Client: The target is the Peptidase M15A C-terminal domain-containing protein.

Target sequence: MKHFNISECTRSETATAKGIDNTPGVEHLAHIVETVETLLDPLRDAWEDYCHHLGLGTPGIRISSGYRGPVLNAAVGGSITSAHCHGYAFDLIPLNQKMTEFKSFCRKFLADRPFDQLISEGENEAGLPSWIHVGYKSPRGEQCRQFLSMRDGKYYSMT

Starting minibinder sequence: NENMTRAEIKAEMVRLERRIARLEPKIIYMYLVLGLGGSPAFYKELRKLKRPFDRIRKLERMLEAM

The two are predicted to dock like this:
Amino acid sequence: MKHFNISECTRSETATAKGIDNTPGVEHLAHIVETVETLLDPLRDAWEDYCHHLGLGTPGIRISSGYRGPVLNAAVGGSITSAHCHGYAFDLIPLNQKMTEFKSFCRKFLADRPFDQLISEGENEAGLPSWIHVGYKSPRGEQCRQFLSMRDGKYYSMT
Amino acid sequence: NENMTRAEIKAEMVRLERRIARLEPKIIYMYLVLGLGGSPAFYKELRKLKRPFDRIRKLERMLEAM
């Protein structure tokens, strides 16, 4: 675990505000560590190089939502089949707020790697995401390599 | 082992579950009691669980297909 720690992967303002215990079980802790070390840490290293090459400023990445236990997942209106409930999915926001560049970077970074879903979430009319969802494995352990955009609650192939 | 019987799959799952159960007490103690959830030693223990859990998920899918 190089750029991210478990507390960053489990932290939730909703959980704190509602008194929800979001402690992962042992299996989900193992999934978090696998996902961070195999995918998120390399992604963060590559994003730093990308930012330096293009002059985009600070390469920091914030996990806005990581592991969600079933109670927290219900509280935020998440799907019962969410990979967040298994420690395999993470919602990412770059600290430099370069969302167009981050979307394009993530698509390039994942083009030749195993993963389950890259979702450009909450897109406006111009295709600007509000956050990027990265899923390493499905709840069943699958890696389907889907590139998706979500606008107005509907999913499309990523443009 | 694509030719495993249902009984053989279940027996392998029990063996894997026992291996996980032997590893879990140390991991739980490190995380909840010692507060080591940010330590290299804790991550090292967690990595031992990847292969057993991956195999269990594969075996579950095999049972579902039978």

Consultant: The structures are predicted, and every change in binding is a computational model's assessment of them rather than a measurement.

Client: What does L to H at position 46 of the binder do?

Consultant: L46, in the binder's second helix, rests against target L29, A30 and V33. The predicted effect is strongly negative, and the variant cannot be placed on the target with confidence. A polar imidazole ring probably suits this hydrophobic patch much less well than leucine.

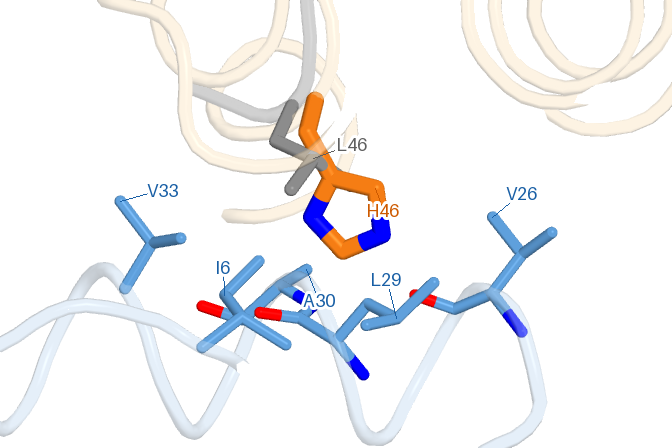
L to H at position 46, laid onto the parent's pose, with the old side chain gray, the new one orange and target I6, V26, L29, A30 and V33 blue. The close-ups each come from a single predicted structure, whose polar contacts are dashed; the text follows the consensus of the predictions, so the two can differ.

Client: And L to A at position 49?

Consultant: L49, in the same helix, only grazes target V26 and A30. This mutation has a large positive predicted effect and enters the parent sequence. A49 just brushes V26, while binder K50 gains contact with target A30, and binder F53 with V26. Binder Y43 loses target I6, and binder D54 is no longer near the like-charged target E34. The smaller side chain may let the helix settle more favorably.

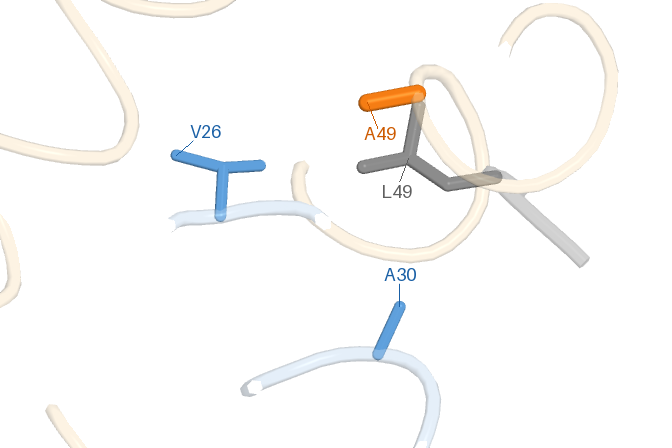
L to A at position 49, beside target V26 and A30.

Client: What about E to Y at position 24?

Consultant: E24, in the first helix, lies against target V26. The prediction is sharply negative. No reliable pose emerges, so it is only a guess that the ring is too bulky here.

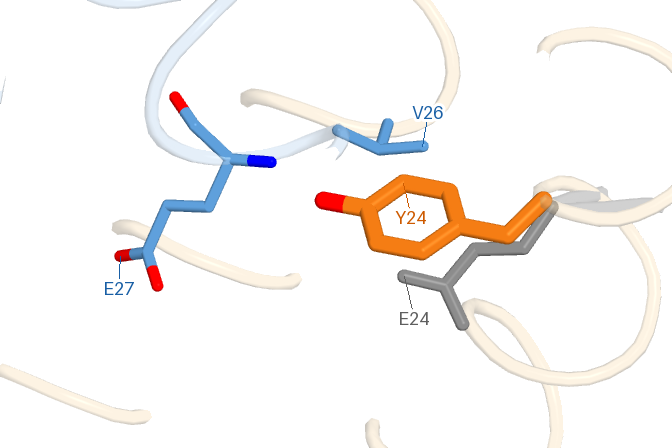
E to Y at position 24, overlaid on the parent's pose near target V26 and E27.

Client: How does I to M at position 28 fare?

Consultant: I28, one turn along, also touches target V26. The predicted effect is positive, so M28 joins the parent sequence. Methionine touches the same valine, and the contacts do not explain the gain, though a flexible, unbranched chain may fit around it better.

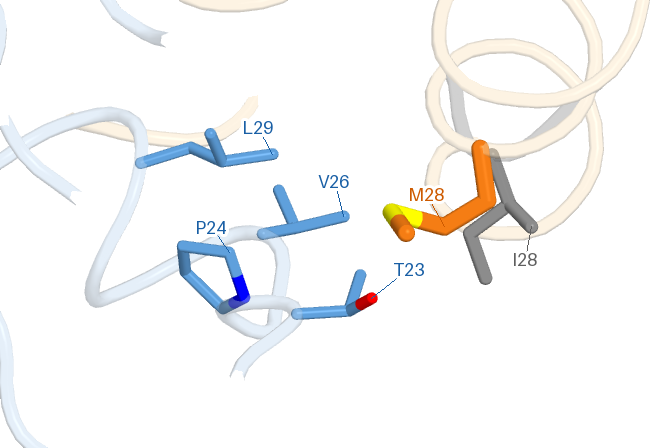
I to M at position 28, with target T23, P24, V26 and L29.

Client: What happens with A to F at position 49?

Consultant: A49 hardly reaches target V26. Here the predicted effect is strongly negative. F49 makes fuller contact with V26, but binder L46 loses its own contact with that valine, and binder K50 loses target A30. Since alanine outranks both leucine and phenylalanine, bulk here probably props the helix away from the target.

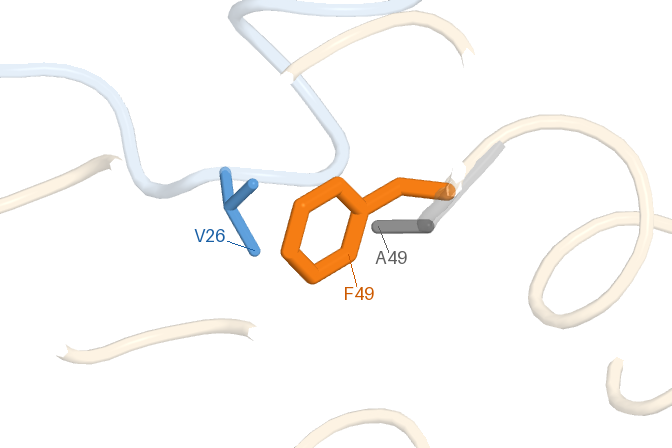
A to F at position 49, next to target V26.

Client: And E to W at position 24?

Consultant: The parent's E24 still leans on target V26. The predicted effect is large and negative, with no dependable pose. Tyrosine and tryptophan fare alike, suggesting either little room for a large ring or a role for glutamate's charge.

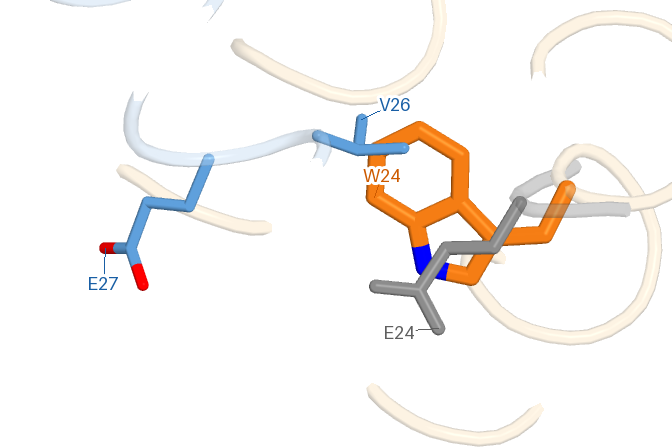
E to W at position 24, superimposed on the parent's pose by target V26 and E27.

Client: How does F to I at position 53 turn out?

Consultant: F53, in the second helix, rests on target V26 and E27. The mutation has a strongly negative predicted effect. Isoleucine still touches both residues, but binder L46 loses target V26, binder K50 loses target A30, and binder D54 comes near the like-charged target E34. Swapping the flat ring for a shorter, branched side chain may shift how the helix sits.

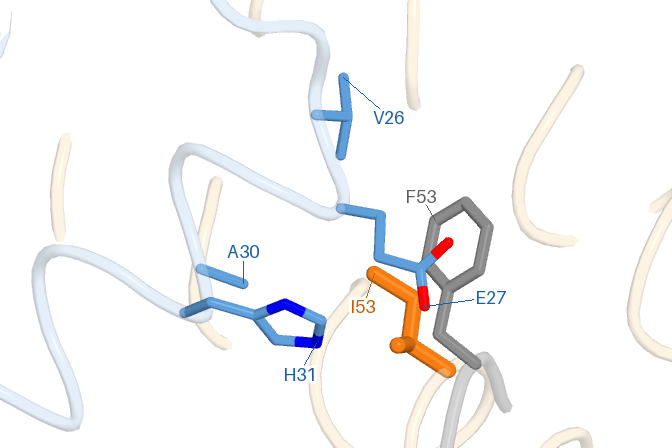
F to I at position 53, with target V26, E27, A30 and H31.

Client: What does I to E at position 27 do?

Consultant: Binder I27 is another first-helix residue against target V26. The prediction comes out strongly negative, and the variant's placement is uncertain. Glutamate would put a charge against a nonpolar side chain, probably giving up water without gaining a partner.

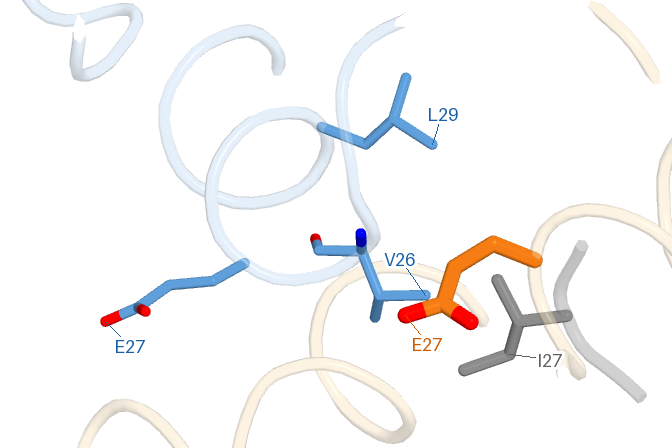
I to E at binder position 27, laid onto the parent's pose with target V26, E27 and L29.

Client: How about R to Y at position 57?

Consultant: R57, in the second helix, forms a salt bridge with target E27. Replacing it has a large negative predicted effect. Y57 hydrogen-bonds to the backbone of target R140 and lies against R140 and G141. Meanwhile, binder R61 comes close to the like-charged R140, and binder L46 loses target V26. The new contacts apparently cannot offset these changes and the missing salt bridge.

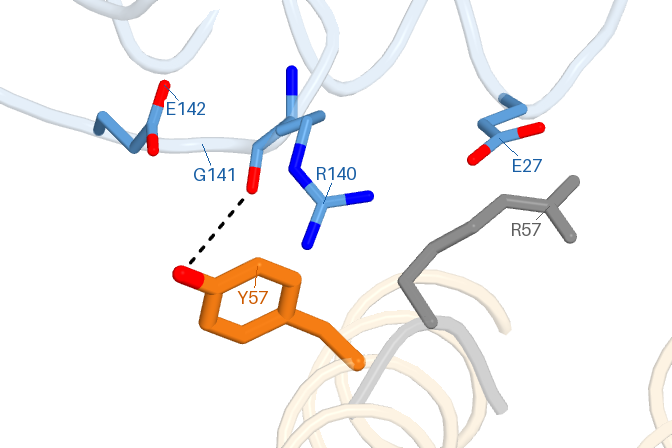
R to Y at position 57, with target E27, R140, G141 and E142.

Client: What about I to V at position 27 together with Y to L at position 43?

Consultant: I27 touches target V26, while Y43, in the second helix, touches target M1 and V33. The pair's predicted effect is positive, and both mutations pass into the parent sequence. V27 keeps the V26 contact, L43 keeps only V33, and binder R47 gains a salt bridge with target E37, a pairing also seen in the starting design. Smaller hydrophobic side chains may fit more easily, but neither mutation can be credited alone.

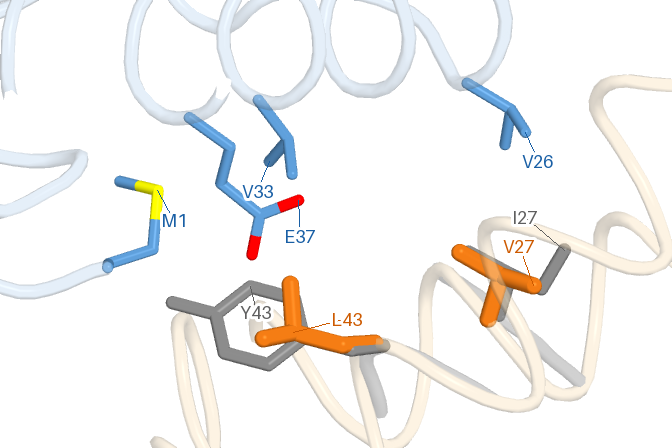
Y to L at position 43 and I to V at position 27, with target M1, V26, V33 and E37.

Client: And G to A at position 37?

Consultant: G37, in the loop between the binder's helices, skims target I6. The predicted effect is essentially neutral, so the parent sequence keeps glycine. Alanine also only skims I6, and its methyl group seems to add little.

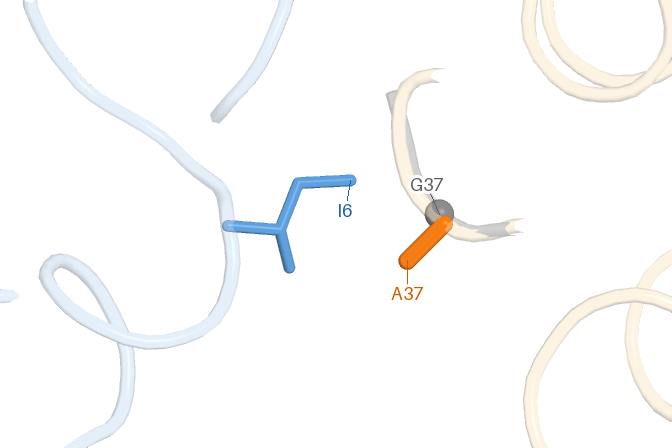
G to A at position 37, near target I6.

Client: What does E to A at position 64 do?

Consultant: E64, near the end of the second helix, makes a salt bridge with target R140. Predicted binding is about the same, and E64 stays. Alanine has no lasting contact with the target, which suggests that this bridge contributes little, as is common for ion pairs exposed to water.

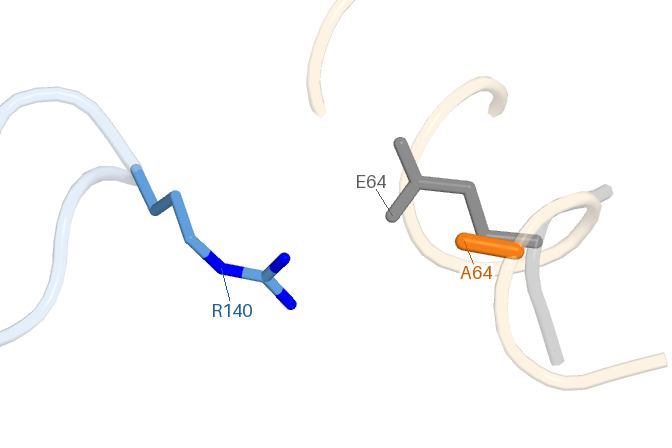
E to A at position 64, with target R140.

Client: How does F to W at position 42 fare alongside F to L at position 53?

Consultant: Both sit in the second helix, F42 against target I6 and F53 against target V26 and E27. Together they have a negative predicted effect. W42 reaches target L29 and V33 as well as I6, but L53 retains only E27, and binder K50 no longer nestles against target A30 and E34. The losses may outweigh tryptophan's wider reach, although the two mutations cannot be judged separately.

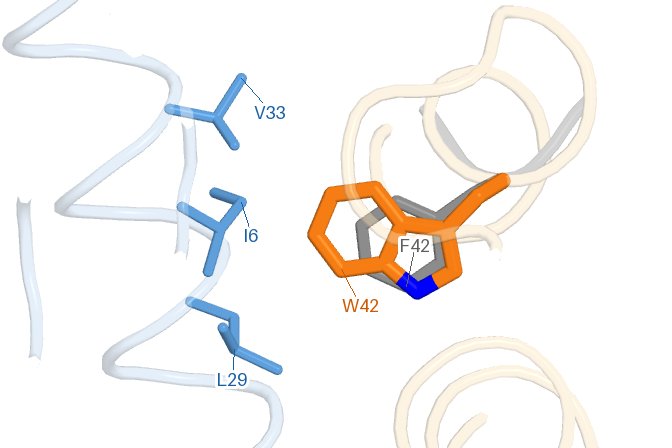
F to W at position 42, with target I6, L29 and V33.

Client: And F to Y at position 42 with L to E at position 46?

Consultant: F42 touches target I6, and the parent's L46 spans target V26, L29, A30 and V33. The predicted effect is strongly negative, leaving no trustworthy pose. Burying a charge at position 46 is a plausible cause, given the histidine result, but the tyrosine hydroxyl could contribute too.

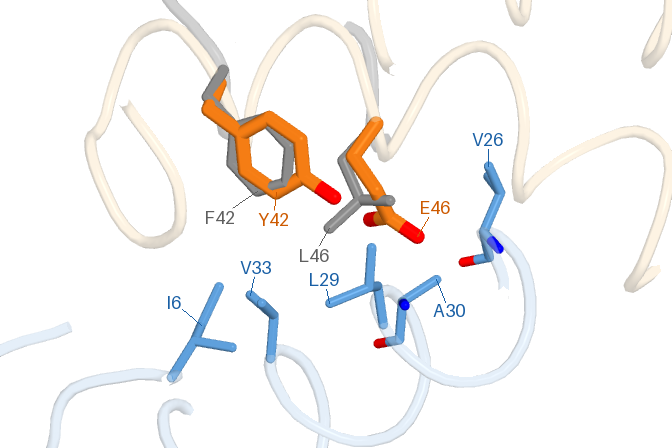
L to E at position 46 and F to Y at position 42, overlaid on the parent's pose with target I6, V26, L29, A30 and V33.

Client: What happens with F to K at position 53?

Consultant: F53 lies across target V26 and E27. The prediction is heavily negative. Lysine touches only E27 and forms no salt bridge with it, despite the opposite charge. Binder K50 also loses its packing against target E34, and binder E64 its bridge to target R140. Taken with the isoleucine result, this site seems to favor a broad ring over a charged or branched chain.

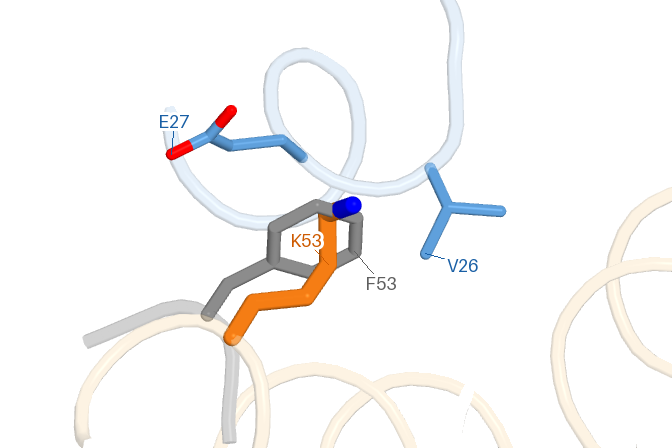
F to K at position 53, beside target V26 and E27.

Client: What about Y to V at position 31?

Consultant: Y31, in the first helix, sits against target I6 and L29. A large negative effect is predicted. Valine makes only glancing contact with L29, so it is probably too short to fill the space, even though it is hydrophobic.

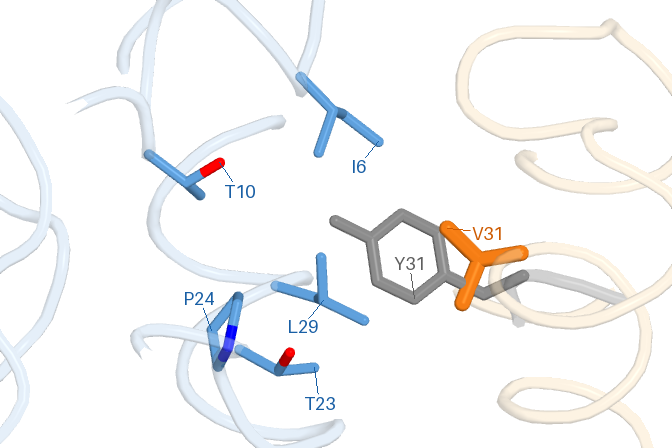
Y to V at position 31, among target I6, T10, T23, P24 and L29.

Client: And Y to S at position 31?

Consultant: This replaces the same ring against target I6 and L29. Again the predicted effect is strongly negative. Serine holds no consistent contact, and although binder F42 now reaches L29, that apparently does not compensate. Both mutations point to a need for tyrosine's size and reach.

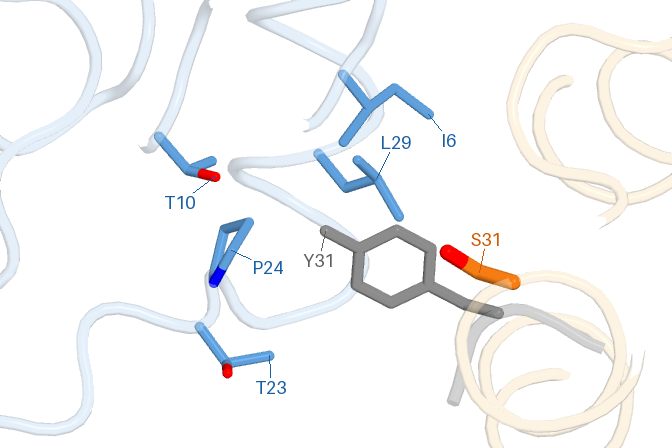
Y to S at position 31, with target I6, T10, T23, P24 and L29.

Client: How does E to D at position 64 compare?

Consultant: E64 pairs with target R140. The prediction is practically unchanged, and the parent sequence stays as it is. The shorter aspartate keeps the salt bridge, but alanine does about as well without one, so this position appears tolerant.

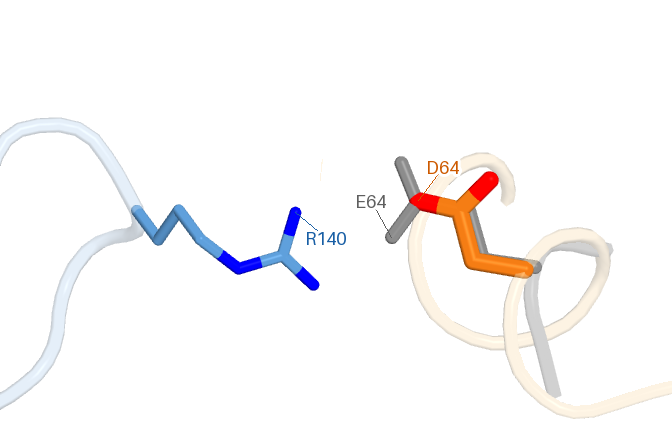
E to D at position 64, next to target R140.

Client: What about K to E at position 50 with R to I at position 57?

Consultant: K50 rests on target A30 and E34 and forms a salt bridge with the latter, while R57 pairs with target E27. The combined predicted effect is strongly negative. Both bridges disappear: E50 merely brushes A30, and I57 grazes target R140. Binder D54 also ends up near the like-charged E34. Losing positive charge opposite an acidic surface is the likely cause, though each mutation's share is unknown.

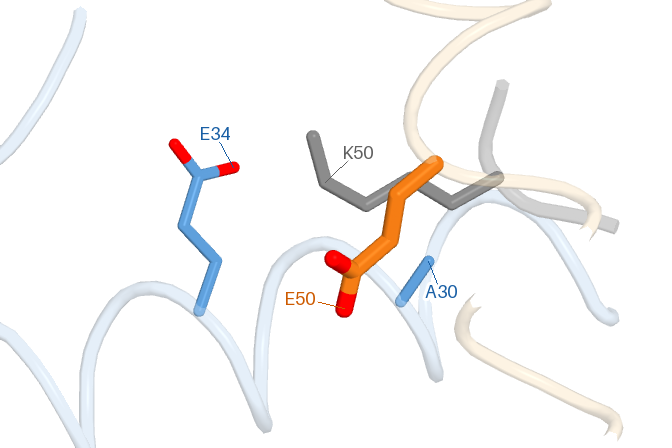
K to E at position 50, with target A30 and E34.

Client: Which sequence ranks best overall?

Consultant: It carries I to V at position 27, I to M at position 28, Y to L at position 43 and L to A at position 49. Relative to the start, the predicted effect is strongly positive, and the interface is modelled with confidence.

Best sequence: NENMTRAEIKAEMVRLERRIARLEPKVMYMYLVLGLGGSPAFLKELRKAKRPFDRIRKLERMLEAM

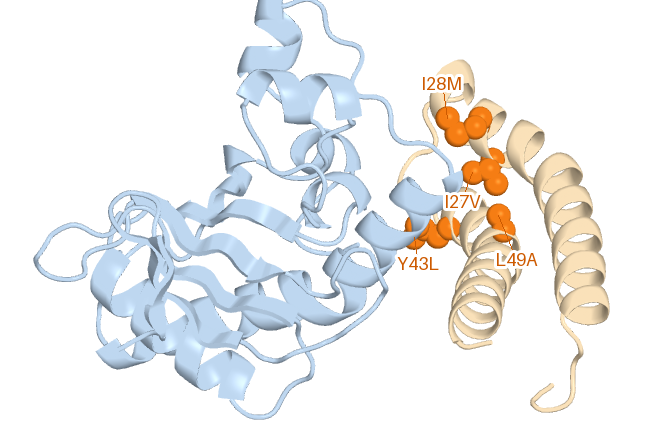
The whole final complex, with the target pale blue, the binder pale orange and the side chains that differ from the start as orange spheres.

Client: So what does this target want from a binder?

Consultant: The predictions favor hydrophobic cover over target I6, V26, L29, A30 and V33. On the binder, that means leucine at position 46 and aromatic rings at 31 and 53, supported by F42 and L43. Around target V26, they favor methionine at 28, a compact nonpolar residue at 27 and a small one at 49.

They also favor positive charges facing the target's glutamates, with binder R57 opposite E27, K50 opposite E34 and R47 opposite E37, though only R57 is varied alone. Binder position 64 is forgiving, and 37 accepts alanine. The predictions argue against polar or charged residues at 46, glutamate at 27, large rings at 24, bulk at 49, small side chains at 31, and giving up the ring at 53 or the arginine at 57.